# Shaping a nanobody against a response regulator receiver

The starting design is a 112-residue nanobody that sits against a mostly helical face of its target, a response regulator receiver from Thermodesulfobacteriota.

Target sequence: MNKSIRVLVVDDEDRFRENIVRILNDCGLEAEGAEDGEQALNLVKEYEFDVILLDMKMPGLSGEGTLRSMRSTGIDAEVVVLTGHASVSGALSMMELGAFDYLLKPASVSEMLRKVKLAGEKKRQRNKRSASRNMKSDMD

Starting nanobody: EVQLVESGGGLVQAGGSLRLSCVASGITISDLLLAWYRQPPGNERDWVATILDDWIFYADSVKGRFTVSRDNAKNTLYLQMNSLEPEDTATYYCWDYDNEIWGQGTLVTVSS

Predicted structure:
């Protein structure tokens, strides 16, 4: 049995966040929510995530601040940015920080799931390449 | 008008098989996030399976027994149900997450 892609949904709007978590779990993923960047940072320290859906605009620590903090501590989960029209330039700056992609709100559920699937596959392929290199090193 | 129409339900003995169809009209299903749900008598709707592109997930209770497929030329989603058990008795619905549309349902009754 293959391990489910583990997703963290970071958004301060409770109803939106809870709905997306429910849909992702209905799609056979392991999803949970964080209501802000600080909670997200605490969760990624304790649990490994493959994909993070990260809202750009949140009270307190912003989406950009959250991503910078994750990268500075070595968290390599793939990040999909959720942004409104007013925040598109900020989403582009997060692409420079290595985010996987972004989606304009309101995003269709199908497009959100496609980005999550693609991001999760990239994370899984990165893990496989690390395992292969370790095996080749051991062959000597 | 967007519609989903299920068919293929009926009465079947335990251990038997059925194939359900969900025909869509007013939309093209090839790009949609679609699911099968079921509602056992007197209970809430339970998730059965979900499909997006080639990505398919199943509830643990049906894994290995049920198979989802899609025929884009017929604009139809299928649920192949094998090794049916009495607890599979339910009205089966297809669901479109993007348009938030349910079908009317098709009743499956599995007798012992």
């Amino acid at each position: 049995m293959n391990k489910s892609i583990r997703v963290l949904v970071v958004d301060d709007e409770d109803r939106f966040r809870e709905n997306i978590v429910r849909i992702l779990n209905d799609c056979g993923l392991e999803a949970e929510g964080a209501e802000d960047g600080e909670q997200a940072l605490n969760l990624v320290k304790e649990y490994e995530f493959d994909v993070i859906l990260l809202d750009m605009k949140m009270p307190g620590l912003s989406g950009e601040g959250t991503l910078r903090s994750m990268r500075s501590t070595g968290i390599d989960a793939e990040v999909v940015v959720l942004t409104g029209h007013a925040s598109v330039s900020g989403a582009l700056s997060m692409m420079e920080l290595g985010a996987f992609d972004y989606l304009l709100k309101p995003a269709s559920v199908s497009e959100m799931l496609r980005k999550v699937k693609l991001a999760g596959e990239k994370k899984r392929q990165r893990n496989k390449r690390s395992a292969s290199r370790n095996m080749k090193s051991d062959m000597d | 008008e967007v519609q989903l129409v299920e068919s293929g339900g009926g009465l079947v003995q335990a251990g038997g098989s059925l194939r359900l169809s969900c025909v869509a009209s007013g939309i093209t299903i090839s790009d949609l996030l679609l699911a099968w749900y079921r509602q056992p008598p007197g209970n809430e709707r339970d998730w059965v399976a979900t499909i997006l592109d080639d990505w398919i997930f199943y509830a643990d209770s049906v894994k290995g027994r049920f198979t989802v497929s899609r025929d884009n030329a017929k604009n139809t989603l299928y649920l192949q149900m094998n090794s049916l058990e009495p607890e599979d008795t339910a009205t089966y619905y297809c669901w479109d997450y993007d348009n938030e549309i349910w079908g009317q349902g098709t009743l499956v009754t599995v007798s012992s």

Numbering runs sequentially along each chain, without an antibody scheme. CDR1 and CDR2 cover the target around Cys27, Leu113 and Arg114, CDR3 reaches its Ile23, Val109 and Ser110, and the framework meets its Asp26. All structures here, and all verdicts on binding, come from computation rather than measurement.

## 1. Leu52→Trp

Problem: Binder Leu52, in CDR2, rests against target Ser110, Leu113 and Arg114. What happens with Leu52→Trp?

Solution: Predicted binding is greatly reduced, and the starting design remains the current lead. No reliable pose emerges, but the double ring may be too bulky here.

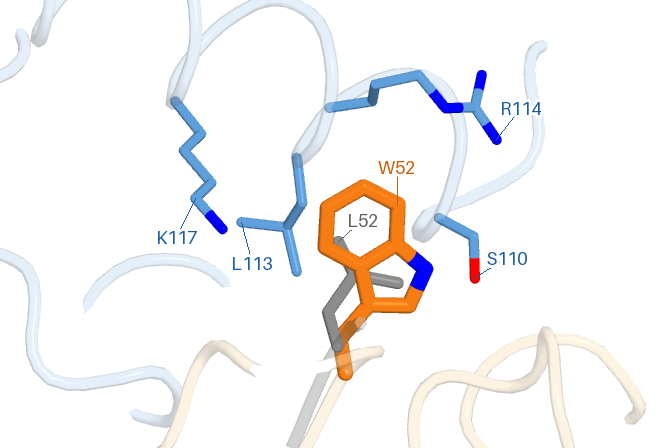
Leu52→Trp, with the old side chain gray, the new one orange, and target Ser110, Leu113, Arg114 and Lys117 blue. Each close-up shows one of several predicted models, with close polar atoms joined by dashes; the text goes by what most predictions agree on, which may be fewer bonds.

## 2. Leu52→Val

Problem: How does Leu52→Val, which shortens the side chain facing those same three residues, fare?

Solution: The mutant is predicted to bind far worse and is dropped. Its placement is uncertain; valine probably cannot reach the surface leucine covers.

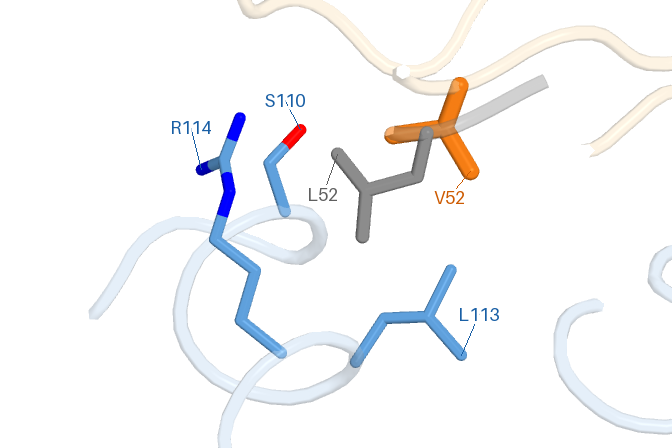
Leu52→Val beside target Ser110, Leu113 and Arg114.

## 3. Asp98→His

Problem: In CDR3, Asp98 hydrogen-bonds to the backbone of target Val109 and Ser110, and to the serine's side chain. What does Asp98→His do?

Solution: The edit is predicted to be very damaging and is discarded. No dependable complex is modelled. Plausibly, a ring cannot replace a compact carboxylate that accepts several hydrogen bonds at once.

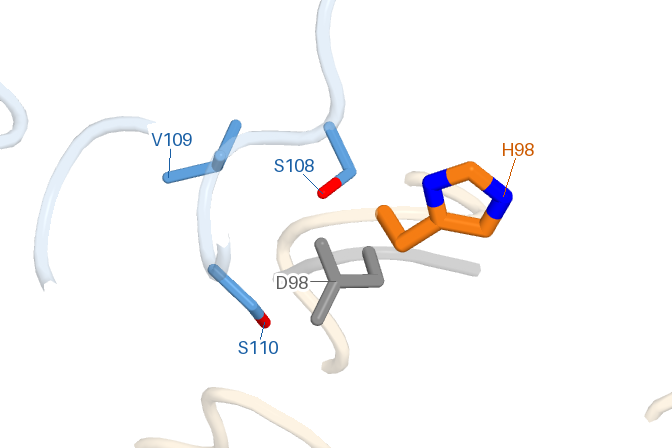
Asp98→His with target Ser108, Val109 and Ser110.

## 4. Leu33→Gln

Problem: Leu33, in CDR1, touches target Cys27, Ser110 and Leu113, and its backbone hydrogen-bonds to Ser110. What follows from Leu33→Gln?

Solution: The mutant underperforms badly in silico, so the starting design stays. There is no trustworthy pose to inspect, though burying a long polar side chain near Leu113 may be costly.

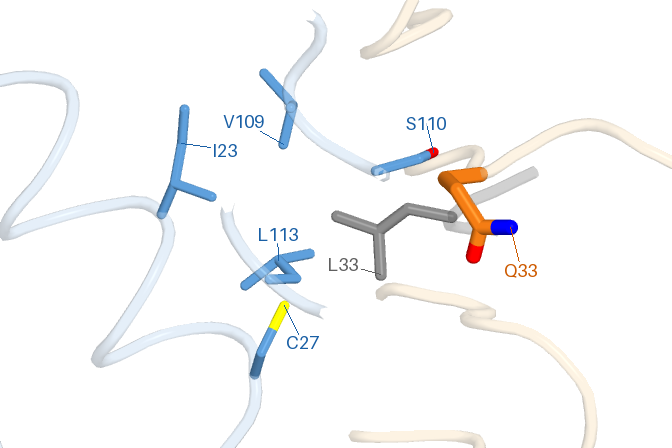
Leu33→Gln among target Ile23, Cys27, Val109, Ser110 and Leu113.

## 5. Leu52→Phe

Problem: What if Leu52→Phe puts a single aromatic ring where leucine meets target Ser110, Leu113 and Arg114?

Solution: Predicted binding is improved, and this becomes the current lead. Phe52 keeps all three partners, while binder Asp53 and Asp54 gain salt bridges to target Lys117. Phenylalanine seems to fill the space better than leucine or valine, without tryptophan's bulk.

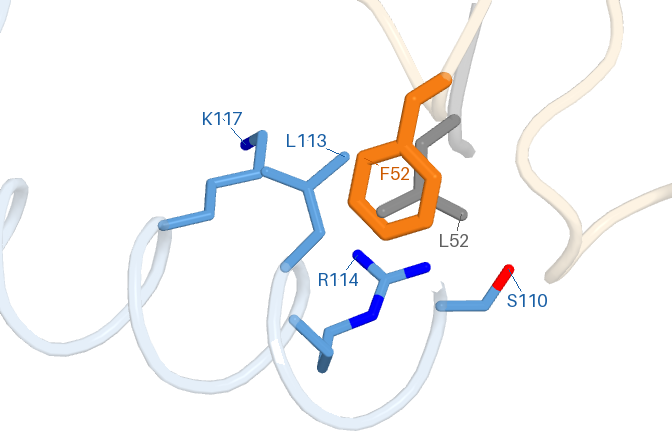
Leu52→Phe against target Ser110, Leu113, Arg114 and Lys117.

## 6. Phe57→Asn

Problem: Phe57, in CDR2, lies on target Cys27 and Gly28, where a helix ends. How does Phe57→Asn compare?

Solution: The mutant is predicted to bind better, so Asn57 joins Phe52 in the current lead. It retains both contacts, touches target Asp26, and hydrogen-bonds to the backbone of Asn25 and Asp26. Helix ends expose carbonyl oxygens, which likely suit an amide.

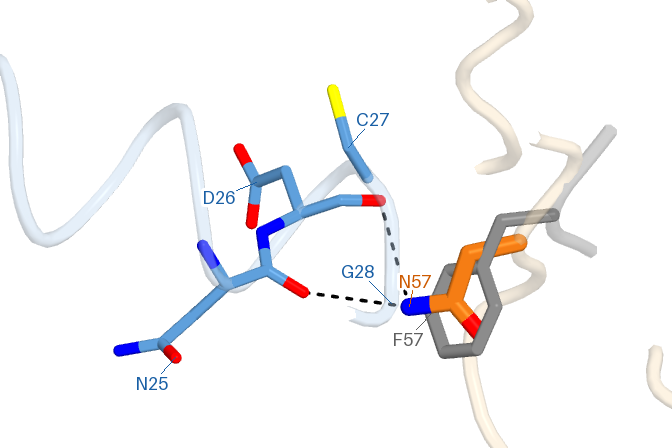
Phe57→Asn near target Asn25, Asp26, Cys27 and Gly28.

## 7. Asn57→Thr

Problem: Binder Asn57 now bonds to the target backbone at Asn25 and Asp26. What is the effect of Asn57→Thr?

Solution: Predicted binding is reduced, and asparagine stays. Thr57 touches only target Cys27, bonding to its backbone instead. Threonine is also polar, but appears too short to reach asparagine's partners.

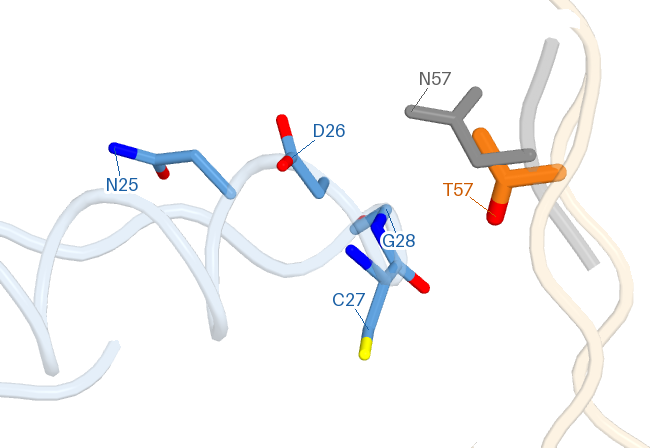
Asn57→Thr beside target Asn25 through Gly28.

## 8. Asp98→Leu

Problem: Asp98→Leu puts a similarly sized hydrocarbon in place of the side chain bonded to target Val109 and Ser110. What results?

Solution: The mutant is predicted to bind worse and is set aside. Leu98 leans on Val109, but its side chain cannot hydrogen-bond. The backbones of binder Asp31 and Leu33 also lose their bonds to the target. Nonpolar contact apparently does not repay these losses.

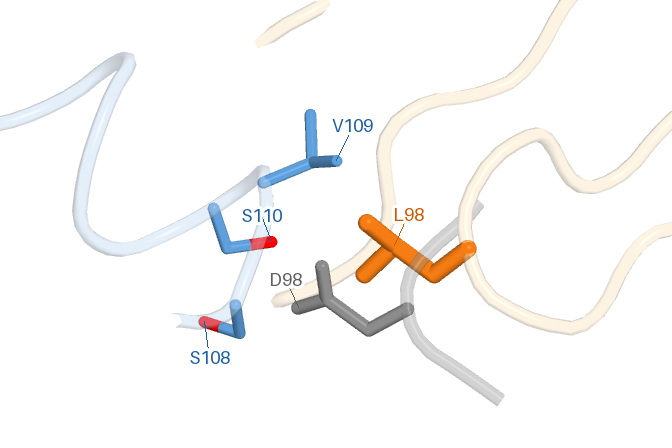
Asp98→Leu facing target Ser108, Val109 and Ser110.

## 9. Leu32→Met

Problem: Leu32, in CDR1, only grazes target Ser110. Does Leu32→Met make a difference?

Solution: Predicted binding is essentially unchanged, and the current lead keeps leucine. Methionine makes equally little contact, suggesting that this side chain contributes little to the interface.

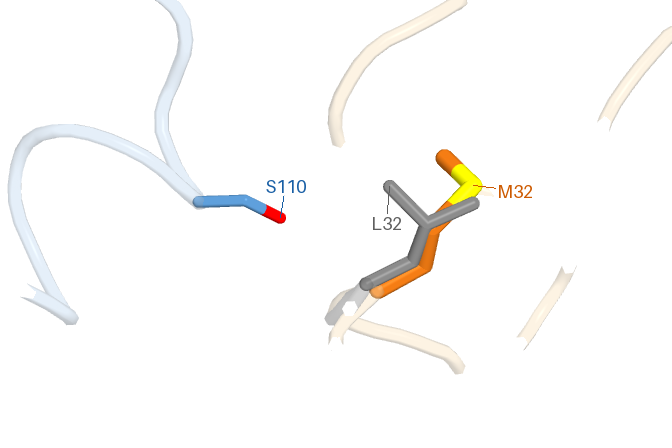
Leu32→Met near target Ser110.

## 10. Asp98→Tyr

Problem: What happens when Asp98→Tyr swaps the carboxylate holding target Val109 and Ser110 for a hydroxyl-bearing ring?

Solution: Predicted binding is sharply reduced, so aspartate remains. Tyr98 contacts target Ser108 and makes none of the old hydrogen bonds, while binder Phe52 loses touch with target Arg114. The large ring may be displacing its neighbours.

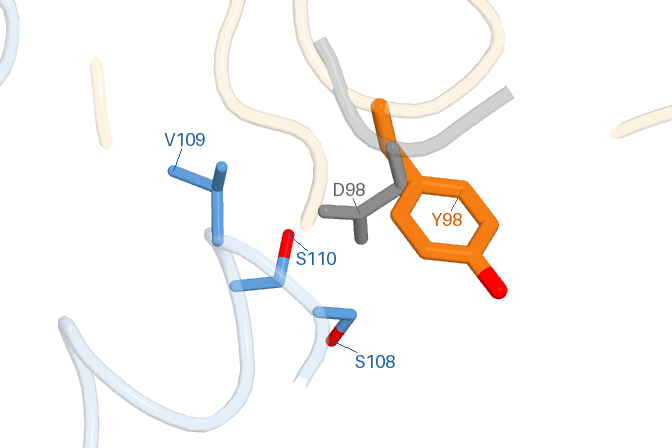
Asp98→Tyr alongside target Ser108, Val109 and Ser110.

## 11. Phe52→Leu

Problem: Binder Phe52 covers target Ser110, Leu113 and Arg114. With Asn57 present, how does the reversal Phe52→Leu perform?

Solution: It underperforms in silico, and Phe52 is retained. Leucine loses the Ser110 contact. Binder Asp53 and Asp54 give up their salt bridges to target Lys117, with Asp53 turning to Arg114. The ring may therefore help position this acidic pair.

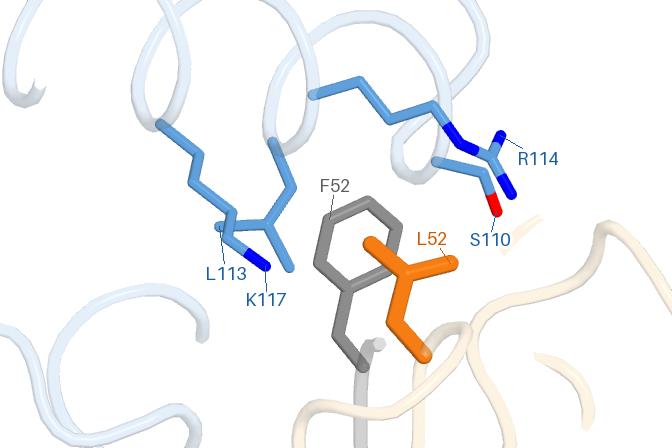
Phe52→Leu with target Ser110, Leu113, Arg114 and Lys117.

## 12. Leu33→Gly

Problem: Binder Leu33 now touches target Leu113 and bonds through its backbone to Ser110. What comes of removing its side chain with Leu33→Gly?

Solution: The edit is predicted to be advantageous and enters the current lead. The backbone bond survives, binder Trp55 gains contact with target Cys27 and Leu113, and framework Tyr37 hydrogen-bonds to target Arg22. Glycine probably leaves room for Trp55, which glutamine would not.

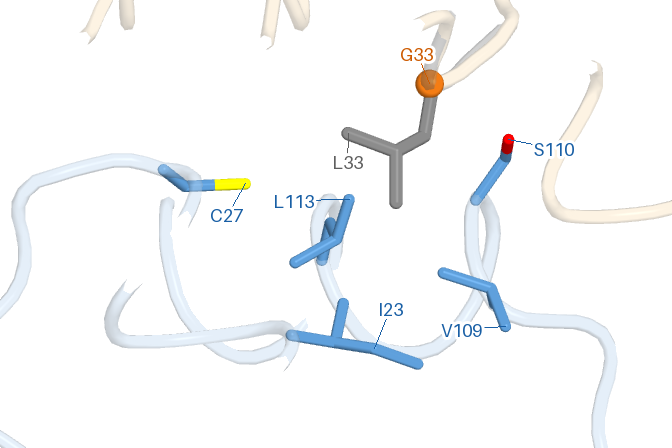
Leu33→Gly amid target Ile23, Cys27, Val109, Ser110 and Leu113.

## 13. Tyr97→Phe

Problem: Tyr97, in CDR3, sits against target Ile23 and Val109 and hydrogen-bonds to Asp26. How does Tyr97→Phe, which deletes the hydroxyl, fare?

Solution: The mutant is predicted to bind far worse and is rejected. Phe97 keeps both nonpolar contacts and adds target Leu113, but the Asp26 bond disappears. That bond seems to matter more than the added contact.

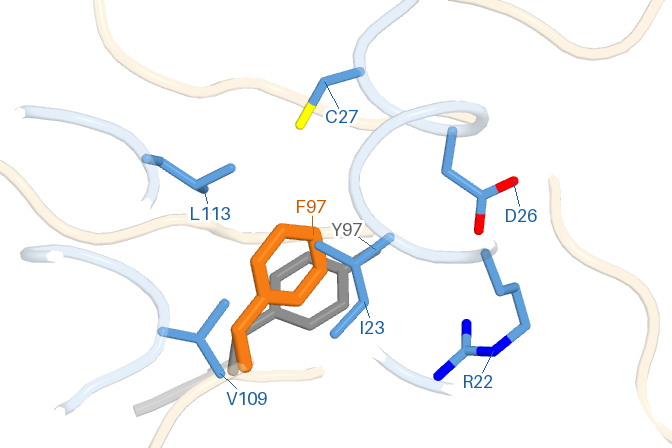
Tyr97→Phe with nearby target residues, including Ile23, Asp26, Val109 and Leu113.

## 14. Asn57→Arg

Problem: Binder Asn57 bonds to the backbone of target Asn25 and the acidic Asp26. What does the long, positive side chain of Asn57→Arg bring?

Solution: The edit is predicted to be highly damaging and is not kept. Arg57 still touches target Asp26, Cys27 and Gly28 and bonds to the Asn25 backbone, but loses the Asp26 bond and forms no salt bridge. Asparagine's geometry likely fits better, although the contacts hardly explain so large a drop.

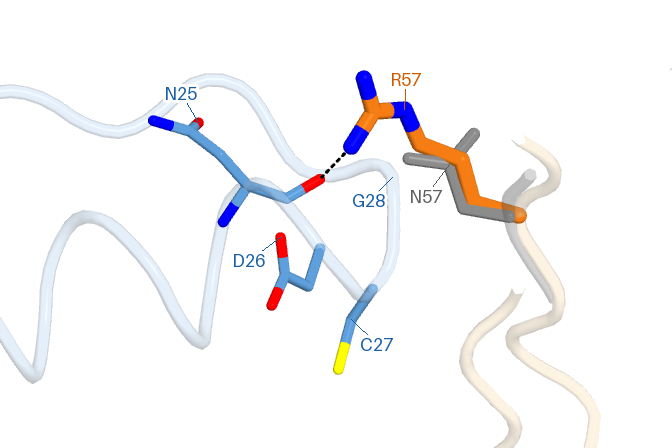
Asn57→Arg next to target Asn25 through Gly28.

## 15. Phe52→Leu

Problem: Binder Phe52 still meets target Ser110, Leu113 and Arg114. What does Phe52→Leu do now that the current lead carries Gly33?

Solution: The mutant underperforms by a wide margin in silico, so phenylalanine stays. Again the Ser110 contact and both salt bridges to target Lys117 vanish. A bridge from binder Asp53 to Arg114 apparently cannot compensate.

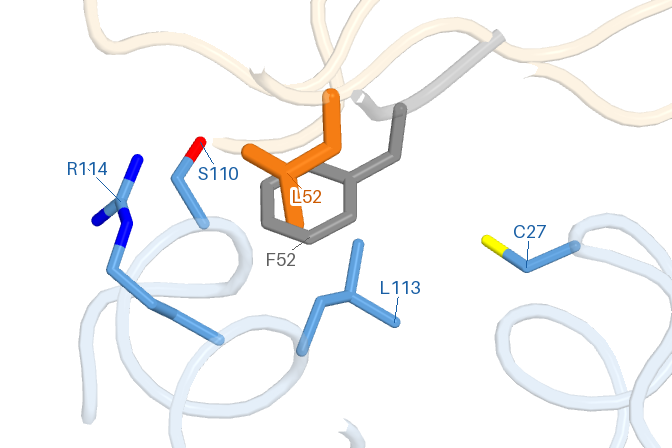
Phe52→Leu beside target Cys27, Ser110, Leu113 and Arg114.

## 16. Asp31→His

Problem: Asp31, in CDR1, now just brushes target Ser110 and Arg114. What is the effect of Asp31→His?

Solution: The edit is predicted to be tolerated, with no clear gain, and is not adopted. His31 only skims Ser110, consistent with a position at the interface's edge.

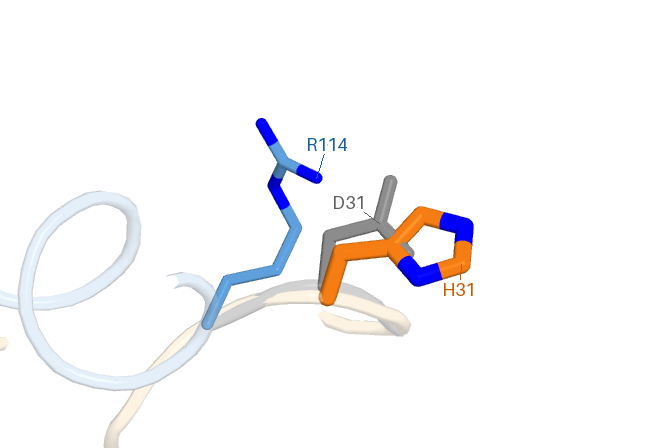
Asp31→His near target Arg114.

## What this target wants

The best design carries Leu33→Gly/Leu52→Phe/Phe57→Asn and is predicted to bind far better than the starting nanobody.

Final sequence: EVQLVESGGGLVQAGGSLRLSCVASGITISDLGLAWYRQPPGNERDWVATIFDDWINYADSVKGRFTVSRDNAKNTLYLQMNSLEPEDTATYYCWDYDNEIWGQGTLVTVSS

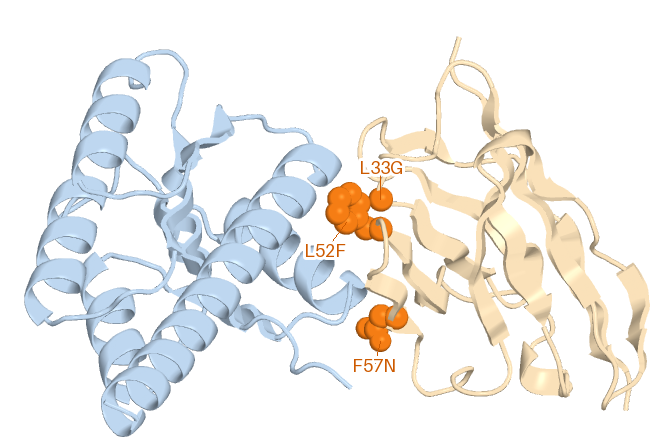
The final complex, with the target pale blue, the binder pale orange and the changed side chains as orange spheres.

In CDR2, the predictions favor phenylalanine at 52 over target Ser110, Leu113 and Arg114, and asparagine at 57 against the target backbone at Asn25 and Asp26. Binder Asp53 and Asp54 pair with target Lys117, and binder Trp55 covers a largely nonpolar patch, though none of these three is tested directly. Glycine at 33 in CDR1 is favored, probably for the space it leaves.

In CDR3, the predictions favor specific hydrogen bonds: the Tyr97 hydroxyl to target Asp26, and the Asp98 carboxylate to target Val109 and Ser110. Binder positions 31 and 32 each tolerate the one edit tried. The predictions argue against tryptophan or smaller aliphatic residues at 52, glutamine at 33, threonine or arginine at 57, and giving up the hydrogen bonds at 97 or 98.